Side-chain substitutions in a minibinder against a CsgH-like protein

The target was a CsgH-like domain-containing protein from Noviherbaspirillum.

Target sequence: MVADADLQVWLDSTPGGGQMVMVPYVKSVNDVRLGFRMDVLQQAGAGTSRISQQGQITALAARPTRLGQVTVSVQPDANCKVELTLKRDGQGESTYRFDCTGKPAPVT

Starting binder sequence: DILKKLKKELEKLKKGKKKIKFEIKKSKDSDIDKFLKKHYDALKQQLLDFLLSGKDQTVTFEFTDGENGDKIKFTITIN

The two are predicted to dock like this:
Amino acid sequence: MVADADLQVWLDSTPGGGQMVMVPYVKSVNDVRLGFRMDVLQQAGAGTSRISQQGQITALAARPTRLGQVTVSVQPDANCKVELTLKRDGQGESTYRFDCTGKPAPVT
Amino acid sequence: DILKKLKKELEKLKKGKKKIKFEIKKSKDSDIDKFLKKHYDALKQQLLDFLLSGKDQTVTFEFTDGENGDKIKFTITIN
Repeated sequence: MVADADLQVWLDSTPGGGQMVMVPYVKSVNDVRLGFRMDVLQQAGAGTSRISQQGQITALAARPTRLGQVTVSVQPDANCKVELTLKRDGQGESTYRFDCTGKPAPVT
Repeated sequence: DILKKLKKELEKLKKGKKKIKFEIKKSKDSDIDKFLKKHYDALKQQLLDFLLSGKDQTVTFEFTDGENGDKIKFTITIN
């Protein structure tokens, strides 16, 4: 779970059947309209894939709100990362990083 | 044509669903048939996973060859 002053953000990752289903959530202190972009990057010796999903949602105060969903096939020896970008109206973007199991990743 | 085969296989899986719009872009001077032959199974599987992820959103898939940096991009709109 990664938080700033108004938002809690996390990634729910469920493995199964050689796949991984990743669902990002946000919980806001106040009602808020958010733009989001989720990027899933898998890097392996044979190549790199990137899946991008974007949209807009309204998050109701104090309620966990699902932003989207990406499913990937698990690849051996691949680095798998998720970057989630949220934008509030009239404010800058916030970027959150996870590995594909849902653990927060370092910024750098 | 390998690209045409891939498009047909993807359309089978979206049978009865809303419109799939494919936009395919590759690096300049790349031989797309050789690229697809090399990466066909991986691309097919990842595109199938991507289609299963779909909601009323625009989703973009990029794949970059690890040896030469050639890229292919698919933009898919699912309603």

Every structure and every effect on binding described here was predicted by computation, not measured.

1. The first variant carried F35→Y/F63→L. In the starting binder, F35 in helix 2 had no steady contact with the target, while F63 in strand 2 lay against target G47, T48 and S49. The variant ranked lower, and the starting design remained the parent. No bound arrangement could be modelled with confidence. Leucine may have covered this stretch of small residues less well than a broad aromatic ring, although the two substitutions were not separated.

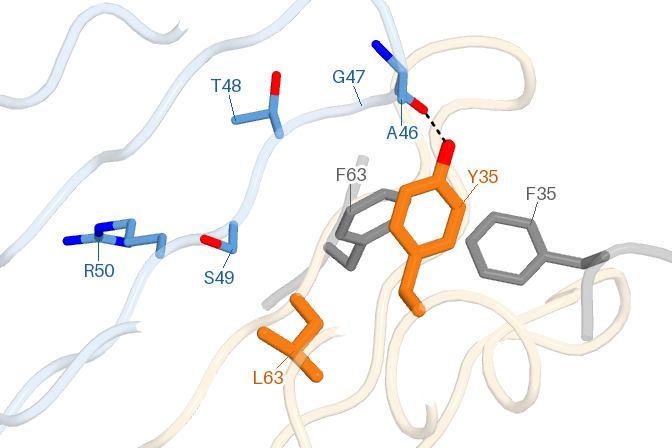
F63→L and F35→Y near target A46, G47, T48, S49 and R50, with old side chains in gray, new ones in orange and target residues in blue. Here and below, any dashes link polar atoms that lie close in one sampled model; the text goes by what most predictions agree on, which may be fewer bonds.

2. The substitution H39→N changed a helix 2 residue that only grazed target A46. Predicted binding was essentially unchanged, and the parent was kept. The asparagine made a similarly faint contact with target Q75, suggesting that neither polar side chain contributed much from the rim of the interface.

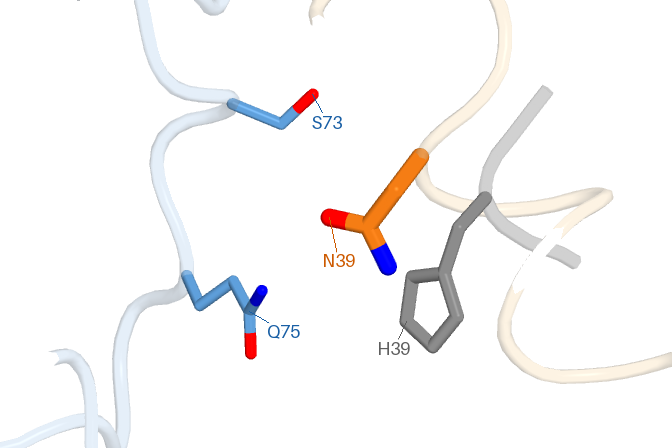
H39→N with target S73 and Q75, the old binder superimposed on the new pose.

3. In D49→E/L52→Y/D65→P, two substitutions fell in helix 2, where D49 brushed target Q19 and T71 and L52 had no steady partner. D65, in strand 2, lightly touched target A46 and G47. This variant ranked about level with the parent and was not adopted. The longer E49 formed a salt bridge with target R66 and rested against target Q69, while Y52 and P65 engaged no more than their predecessors. Binder A42 also met target V72, and binder Q46 hydrogen-bonded to the backbone of target Q69. The added contacts brought no net predicted benefit, for reasons they did not reveal.

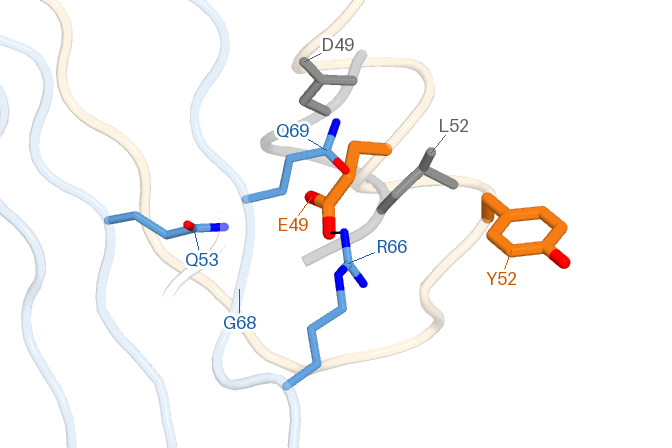
D49→E and L52→Y with target Q53, R66, G68 and Q69, the old binder superimposed on the new pose.

4. The next variant was K55→R/Q57→L/T60→Y/E62→Q. In the loop before strand 2, K55 had no steady contact, but Q57 lay against target Q53 and hydrogen-bonded to it. T60 and E62 paired their backbones with target S52 and R50, respectively. The combination was predicted to weaken binding and was dropped. Its placement on the target was uncertain. Leucine cannot make glutamine's side-chain hydrogen bond, which was one plausible cost, though the other substitutions may have contributed.

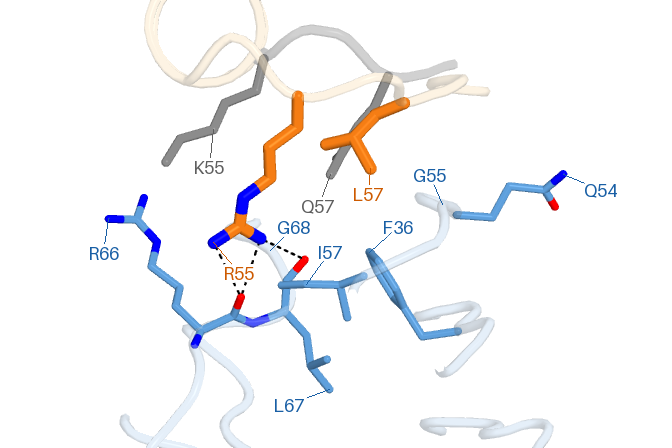
Q57→L and K55→R with target F36, Q54, G55, I57, R66, L67 and G68.

5. The variant K5→E/F35→Y/T64→I altered two helical residues without steady target contacts, along with T64 in strand 2, whose backbone paired with target T48. It ranked higher and became the parent. I64 kept the backbone pairing, and neither E5 nor Y35 engaged the target steadily. Elsewhere, binder Q46 gained a hydrogen bond to the backbone of target Q69, and binder D49 both touched and hydrogen-bonded to that residue. The β-branched isoleucine probably suited the strand, but no single substitution could be credited. Since Y35 was tolerated here, F63→L became the likelier cause of the decline in variant 1.

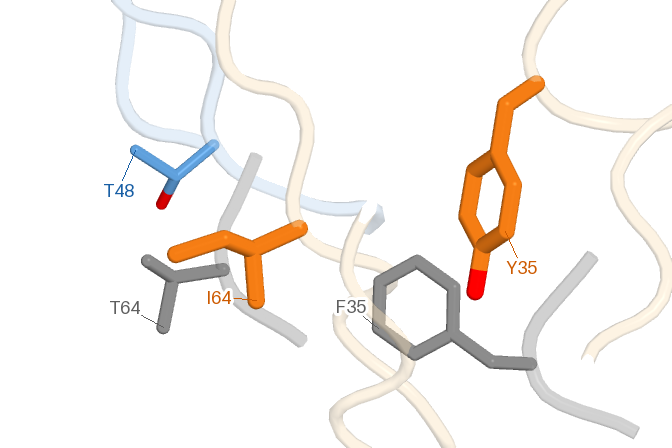
T64→I and F35→Y, shown with target T48.

6. K38→A/A42→Y/K55→S changed helix 2 and the following loop. In the new parent, K38 skimmed target A46 and S73, A42 sat against target V72 and S73, and K55 leaned on target I57. The result was a far poorer predicted binder, which was discarded. No reliable complex emerged. Alanine lets a helix approach a strand closely, so a tyrosine at position 42 may have been too bulky, although removing the two lysines could also have mattered.

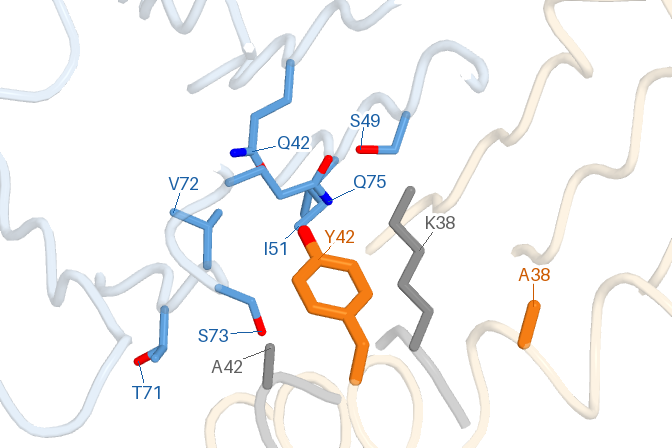
A42→Y and K38→A with target Q42, S49, I51, T71, V72, S73 and Q75.

7. Both substitutions in T58→F/I64→H lay in strand 2, where T58 made a backbone hydrogen bond with target Q54 and I64 made one with target T48. The variant ranked far lower, leaving the parent in place. It could not be positioned confidently on the target. Each substitution removed a β-branched side chain, a type that favors an extended backbone, so the pairing may have loosened at both ends.

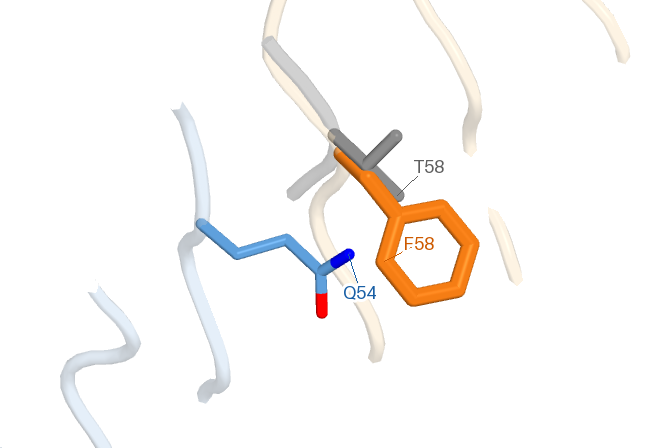
T58→F beside target Q54.

8. The variant H39→N/Q45→K/F61→V/I76→V spanned helix 2 and strands 2 and 3. H39 had glancing contacts with target S49, S73 and Q75, Q45 rested on target T71, F61 rested on target I51, and I76 had no steady partner. These substitutions were predicted to strengthen binding greatly, and all were carried forward. Each new residue kept its predecessor's contact pattern. Binder Y35, however, now lay against target A46 and G47 and hydrogen-bonded to the backbone of target T48, while packing was lost between D49 and target Q69 and between K55 and target I57. The smaller, strand-favoring V61 may have let the binder settle differently while still meeting a hydrophobic partner. Its share was not isolated, though H39→N alone had earlier made no difference.

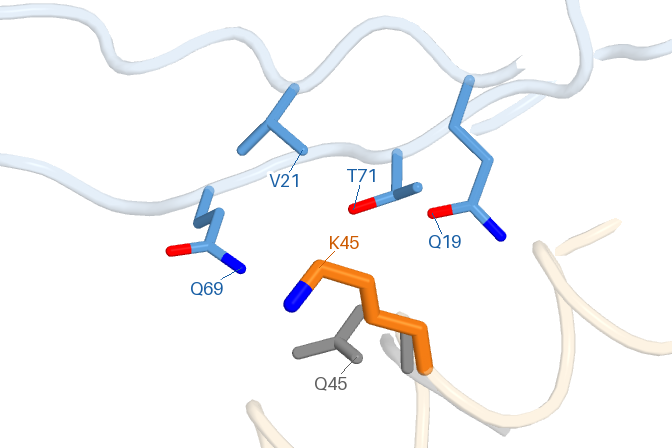
Q45→K with target Q19, V21, Q69 and T71.

9. Next came K38→I/K45→W/Q57→N/T58→N. K38 grazed target A46 and S73, K45 lay on target T71, and T58 paired with the backbone of target Q54. Q57 nestled against target F36, Q54 and G55, hydrogen-bonding to target Q53 and the backbone of target L67. The variant ranked far below the parent and was set aside. It had no dependable binding mode. Asparagine, one methylene shorter than glutamine, may have failed to reach the partners of Q57, but the other substitutions could also have been responsible.

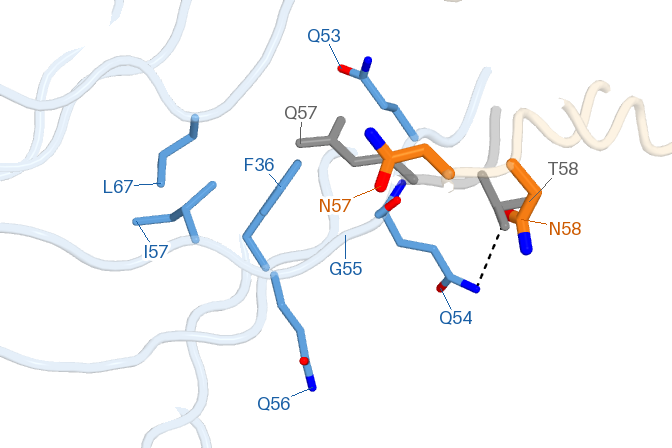
Q57→N and T58→N with target F36, Q53, Q54, G55, Q56, I57 and L67.

10. T60→Y replaced a single strand 2 residue whose backbone paired with target S52. Binding was predicted to weaken sharply, so threonine stayed. Tyrosine preserved the backbone hydrogen bond and even added packing against target S52, so the contacts did not explain the loss. The compact, β-branched threonine may simply have supported the strand's shape better.

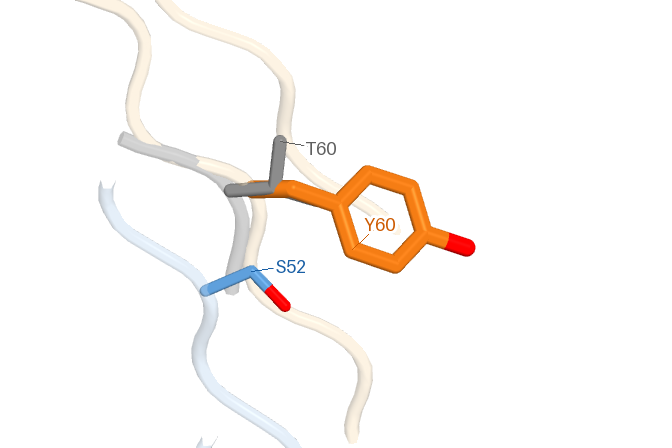
T60→Y beside target S52.

11. D31→S removed a negative charge from a helix 2 position with no steady target contact. The variant was a better predicted binder and took over as the parent. Serine made no steady contact either. Any benefit was presumably indirect, perhaps through the local charge or conformation of the helix.

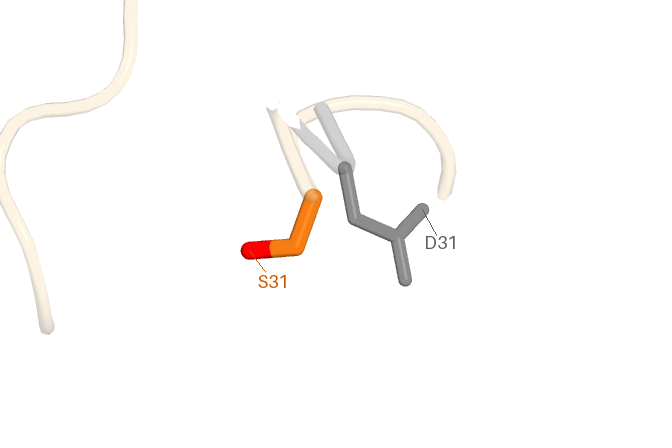
D31→S, with no target residue near enough to be drawn.

12. V59→T/E62→P/F63→Y fell wholly within strand 2. V59 lay against target Q53 and F63 against target S49, while E62 held target R50 through both a backbone hydrogen bond and a salt bridge. This variant ranked far lower and was not kept. Its bound arrangement was unresolved. Proline was the most obvious suspect, because it lacks both the amide hydrogen used in strand pairing and the charge that complements arginine, but it was not tested alone.

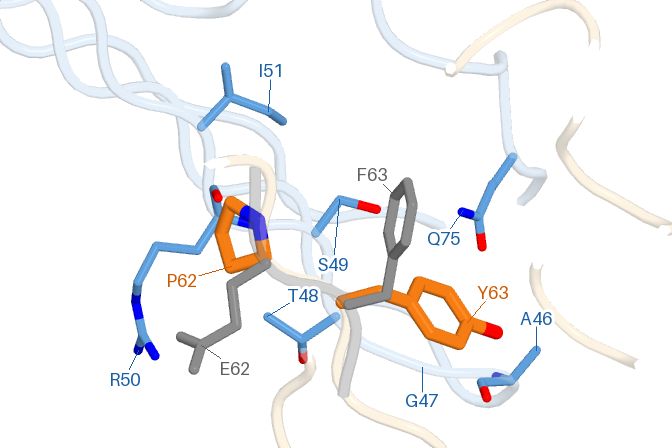
F63→Y and E62→P with target A46 through I51 and Q75, the variant superimposed on the earlier design's pose.

13. The variant A42→T/Q46→L/K55→Q/V59→S ran from helix 2 into strand 2. A42 sat against target T71, V72 and S73, and Q46 touched target V70 while hydrogen-bonding to the backbones of target Q69 and T71. K55 brushed target I57 and R66, and V59 rested on target Q53. Predicted binding was much weaker, and the parent stood. T42 gained hydrogen bonds to target Q19 and S73, but L46 offered only packing, against target I51 and V70. Q55 and S59 made glancing contacts, and binder Y35 lost its hold on target A46 and G47. The new bonds probably could not offset the loss of the Q46 amide and of packing at positions 35 and 59.

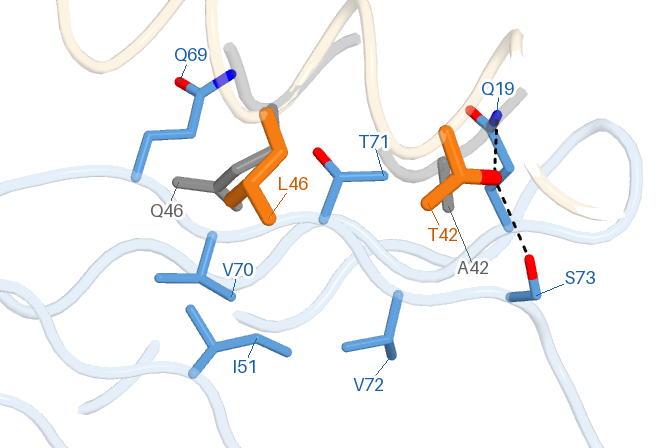
A42→T and Q46→L with target Q19, I51, Q69, V70, T71, V72 and S73.

14. G16→K/K17→G exchanged neighboring residues where helix 1 gives way to a loop, neither in steady contact with the target. The exchange ranked higher and was incorporated into the parent. Both positions remained uninvolved in the interface, so contacts offered no explanation. Lysine favors a helix more than glycine does, and glycine readily adopts turn conformations, so the swap may have steadied the binder's own fold.

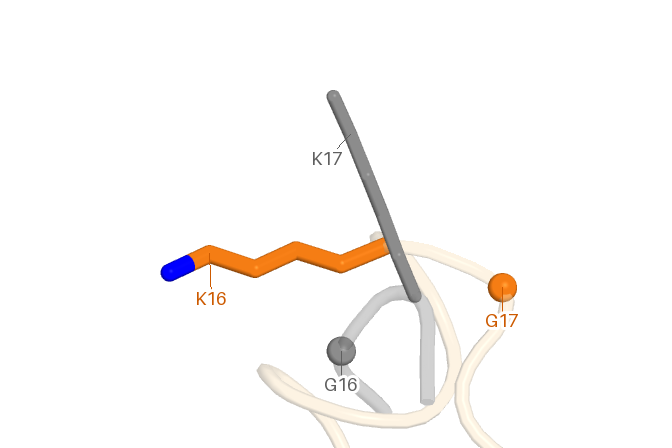
G16→K and K17→G, the old binder superimposed on the new pose, with no target residue near enough to be drawn.

15. Q57→M/V61→I/E62→D altered the loop and strand 2. Q57 hydrogen-bonded to target Q53 and the backbone of target L67 while lying against target F36, Q54 and G55. V61 touched target I51, and E62 paired with target R50. The variant was a much poorer predicted binder and was rejected. I61 and D62 kept the earlier contacts, but M57 lost both hydrogen bonds and only skimmed its surroundings. Binder Y35 again left target A46 and G47, despite contacts gained by binder N39, D49 and F63. Methionine has roughly glutamine's length without its amide, which pointed to position 57 without isolating it.

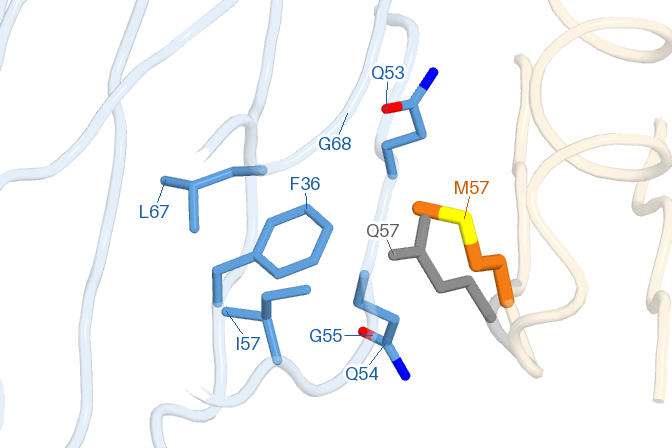
Q57→M with target F36, Q53, Q54, G55, I57, L67 and G68.

16. V59→A/E62→A shortened two strand 2 residues, the first lying against target Q53 and the second paired with the backbone of target R50. The pair was predicted to weaken binding greatly and was not retained. No well-defined complex was obtained. Alanine is a weak strand former, and it probably also gave up packing at position 59 and a favorable charge beside the target arginine.

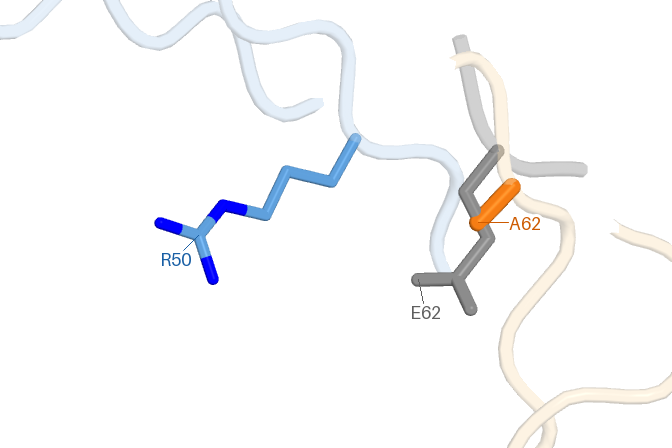
E62→A beside target R50.

17. V59→Y put an aromatic ring in place of the strand 2 valine that touched target Q53. It ranked far lower, and valine was kept. The tyrosine lay against target I51 instead. Binder N39 gained a hydrogen bond to target S73 and binder D49 a salt bridge with target R66, but Y35 lost its contacts with target A46 and G47. The large ring appeared to shift the binder's seating, at a cost that the new polar contacts did not repay.

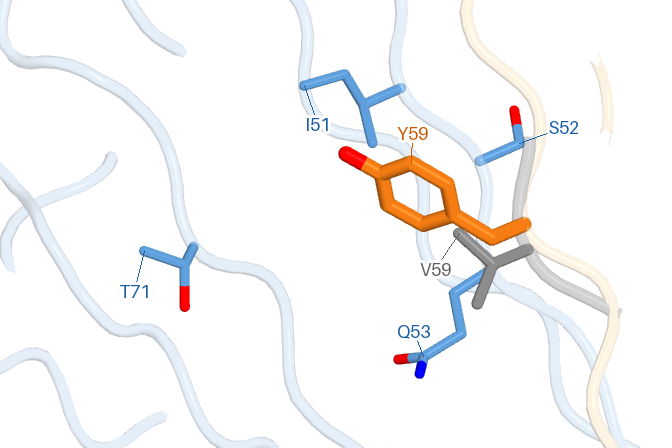
V59→Y with target I51, S52, Q53 and T71.

18. A42→K/Q46→W/D56→S/T58→I changed helix 2, the loop and strand 2. A42 sat against target V72 and S73, and Q46 touched target V70 and bonded to the backbones of target Q69 and T71. D56 grazed target G55, and T58 paired with target Q54. The variant ranked far below the parent and was dropped. It could not be placed reliably. Lysine and tryptophan may have crowded the closely fitting helix face, with the lost glutamine bonds adding to the cost.

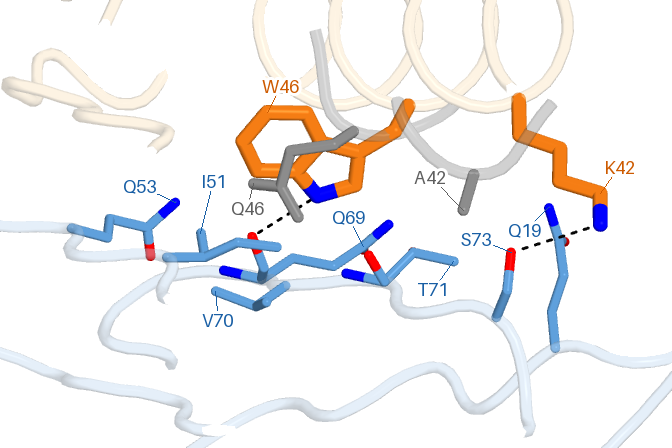
Q46→W and A42→K with target Q19, I51, Q53, Q69, V70, T71 and S73.

The best design overall was variant 14, which had accumulated K5→E/G16→K/K17→G/D31→S/F35→Y/H39→N/Q45→K/F61→V/T64→I/I76→V. It ranked far higher than the starting design, and its interface was predicted with confidence.

Final binder sequence: DILKELKKELEKLKKKGKKIKFEIKKSKDSSIDKYLKKNYDALKKQLLDFLLSGKDQTVTVEFIDGENGDKIKFTVTIN

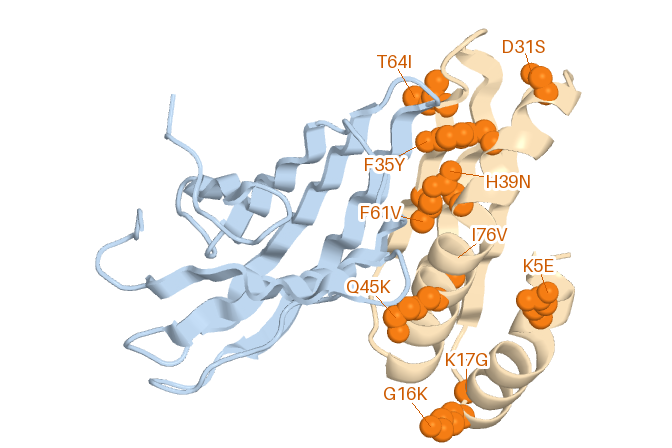
The whole final complex, with the target in pale blue, the binder in pale orange and the side chains that differ from the start as orange spheres.

Against this target, the predictions favored a binder that paired a strand with the target's own. The backbones of binder T58, T60, E62, I64 and G66 bonded to target Q54, S52, R50, T48 and A46, respectively. The preferred strand was rich in β-branched residues, including valines at 59 and 61 against target Q53 and I51. It also kept glutamate at 62 beside target R50 and phenylalanine at 63 over target S49.

Around that strand, the predictions favored side chains able to hydrogen-bond to the target's backbone: tyrosine at 35 for target G47 and T48, glutamine at 46 for target Q69 and T71, and glutamine at 57 for target L67. A small alanine at 42 fitted against target V72 and S73, while binder K45 lay on target T71 and D49 bonded to target Q69. Away from the interface, S31 and the K16/G17 pair also improved predicted binding.

The predictions argued most directly against tyrosine at 59 or 60, each tested alone. Combined substitutions suggested also avoiding larger residues at 42, replacement of either glutamine at 46 or 57, very small residues at 59, and proline in the middle of the paired strand.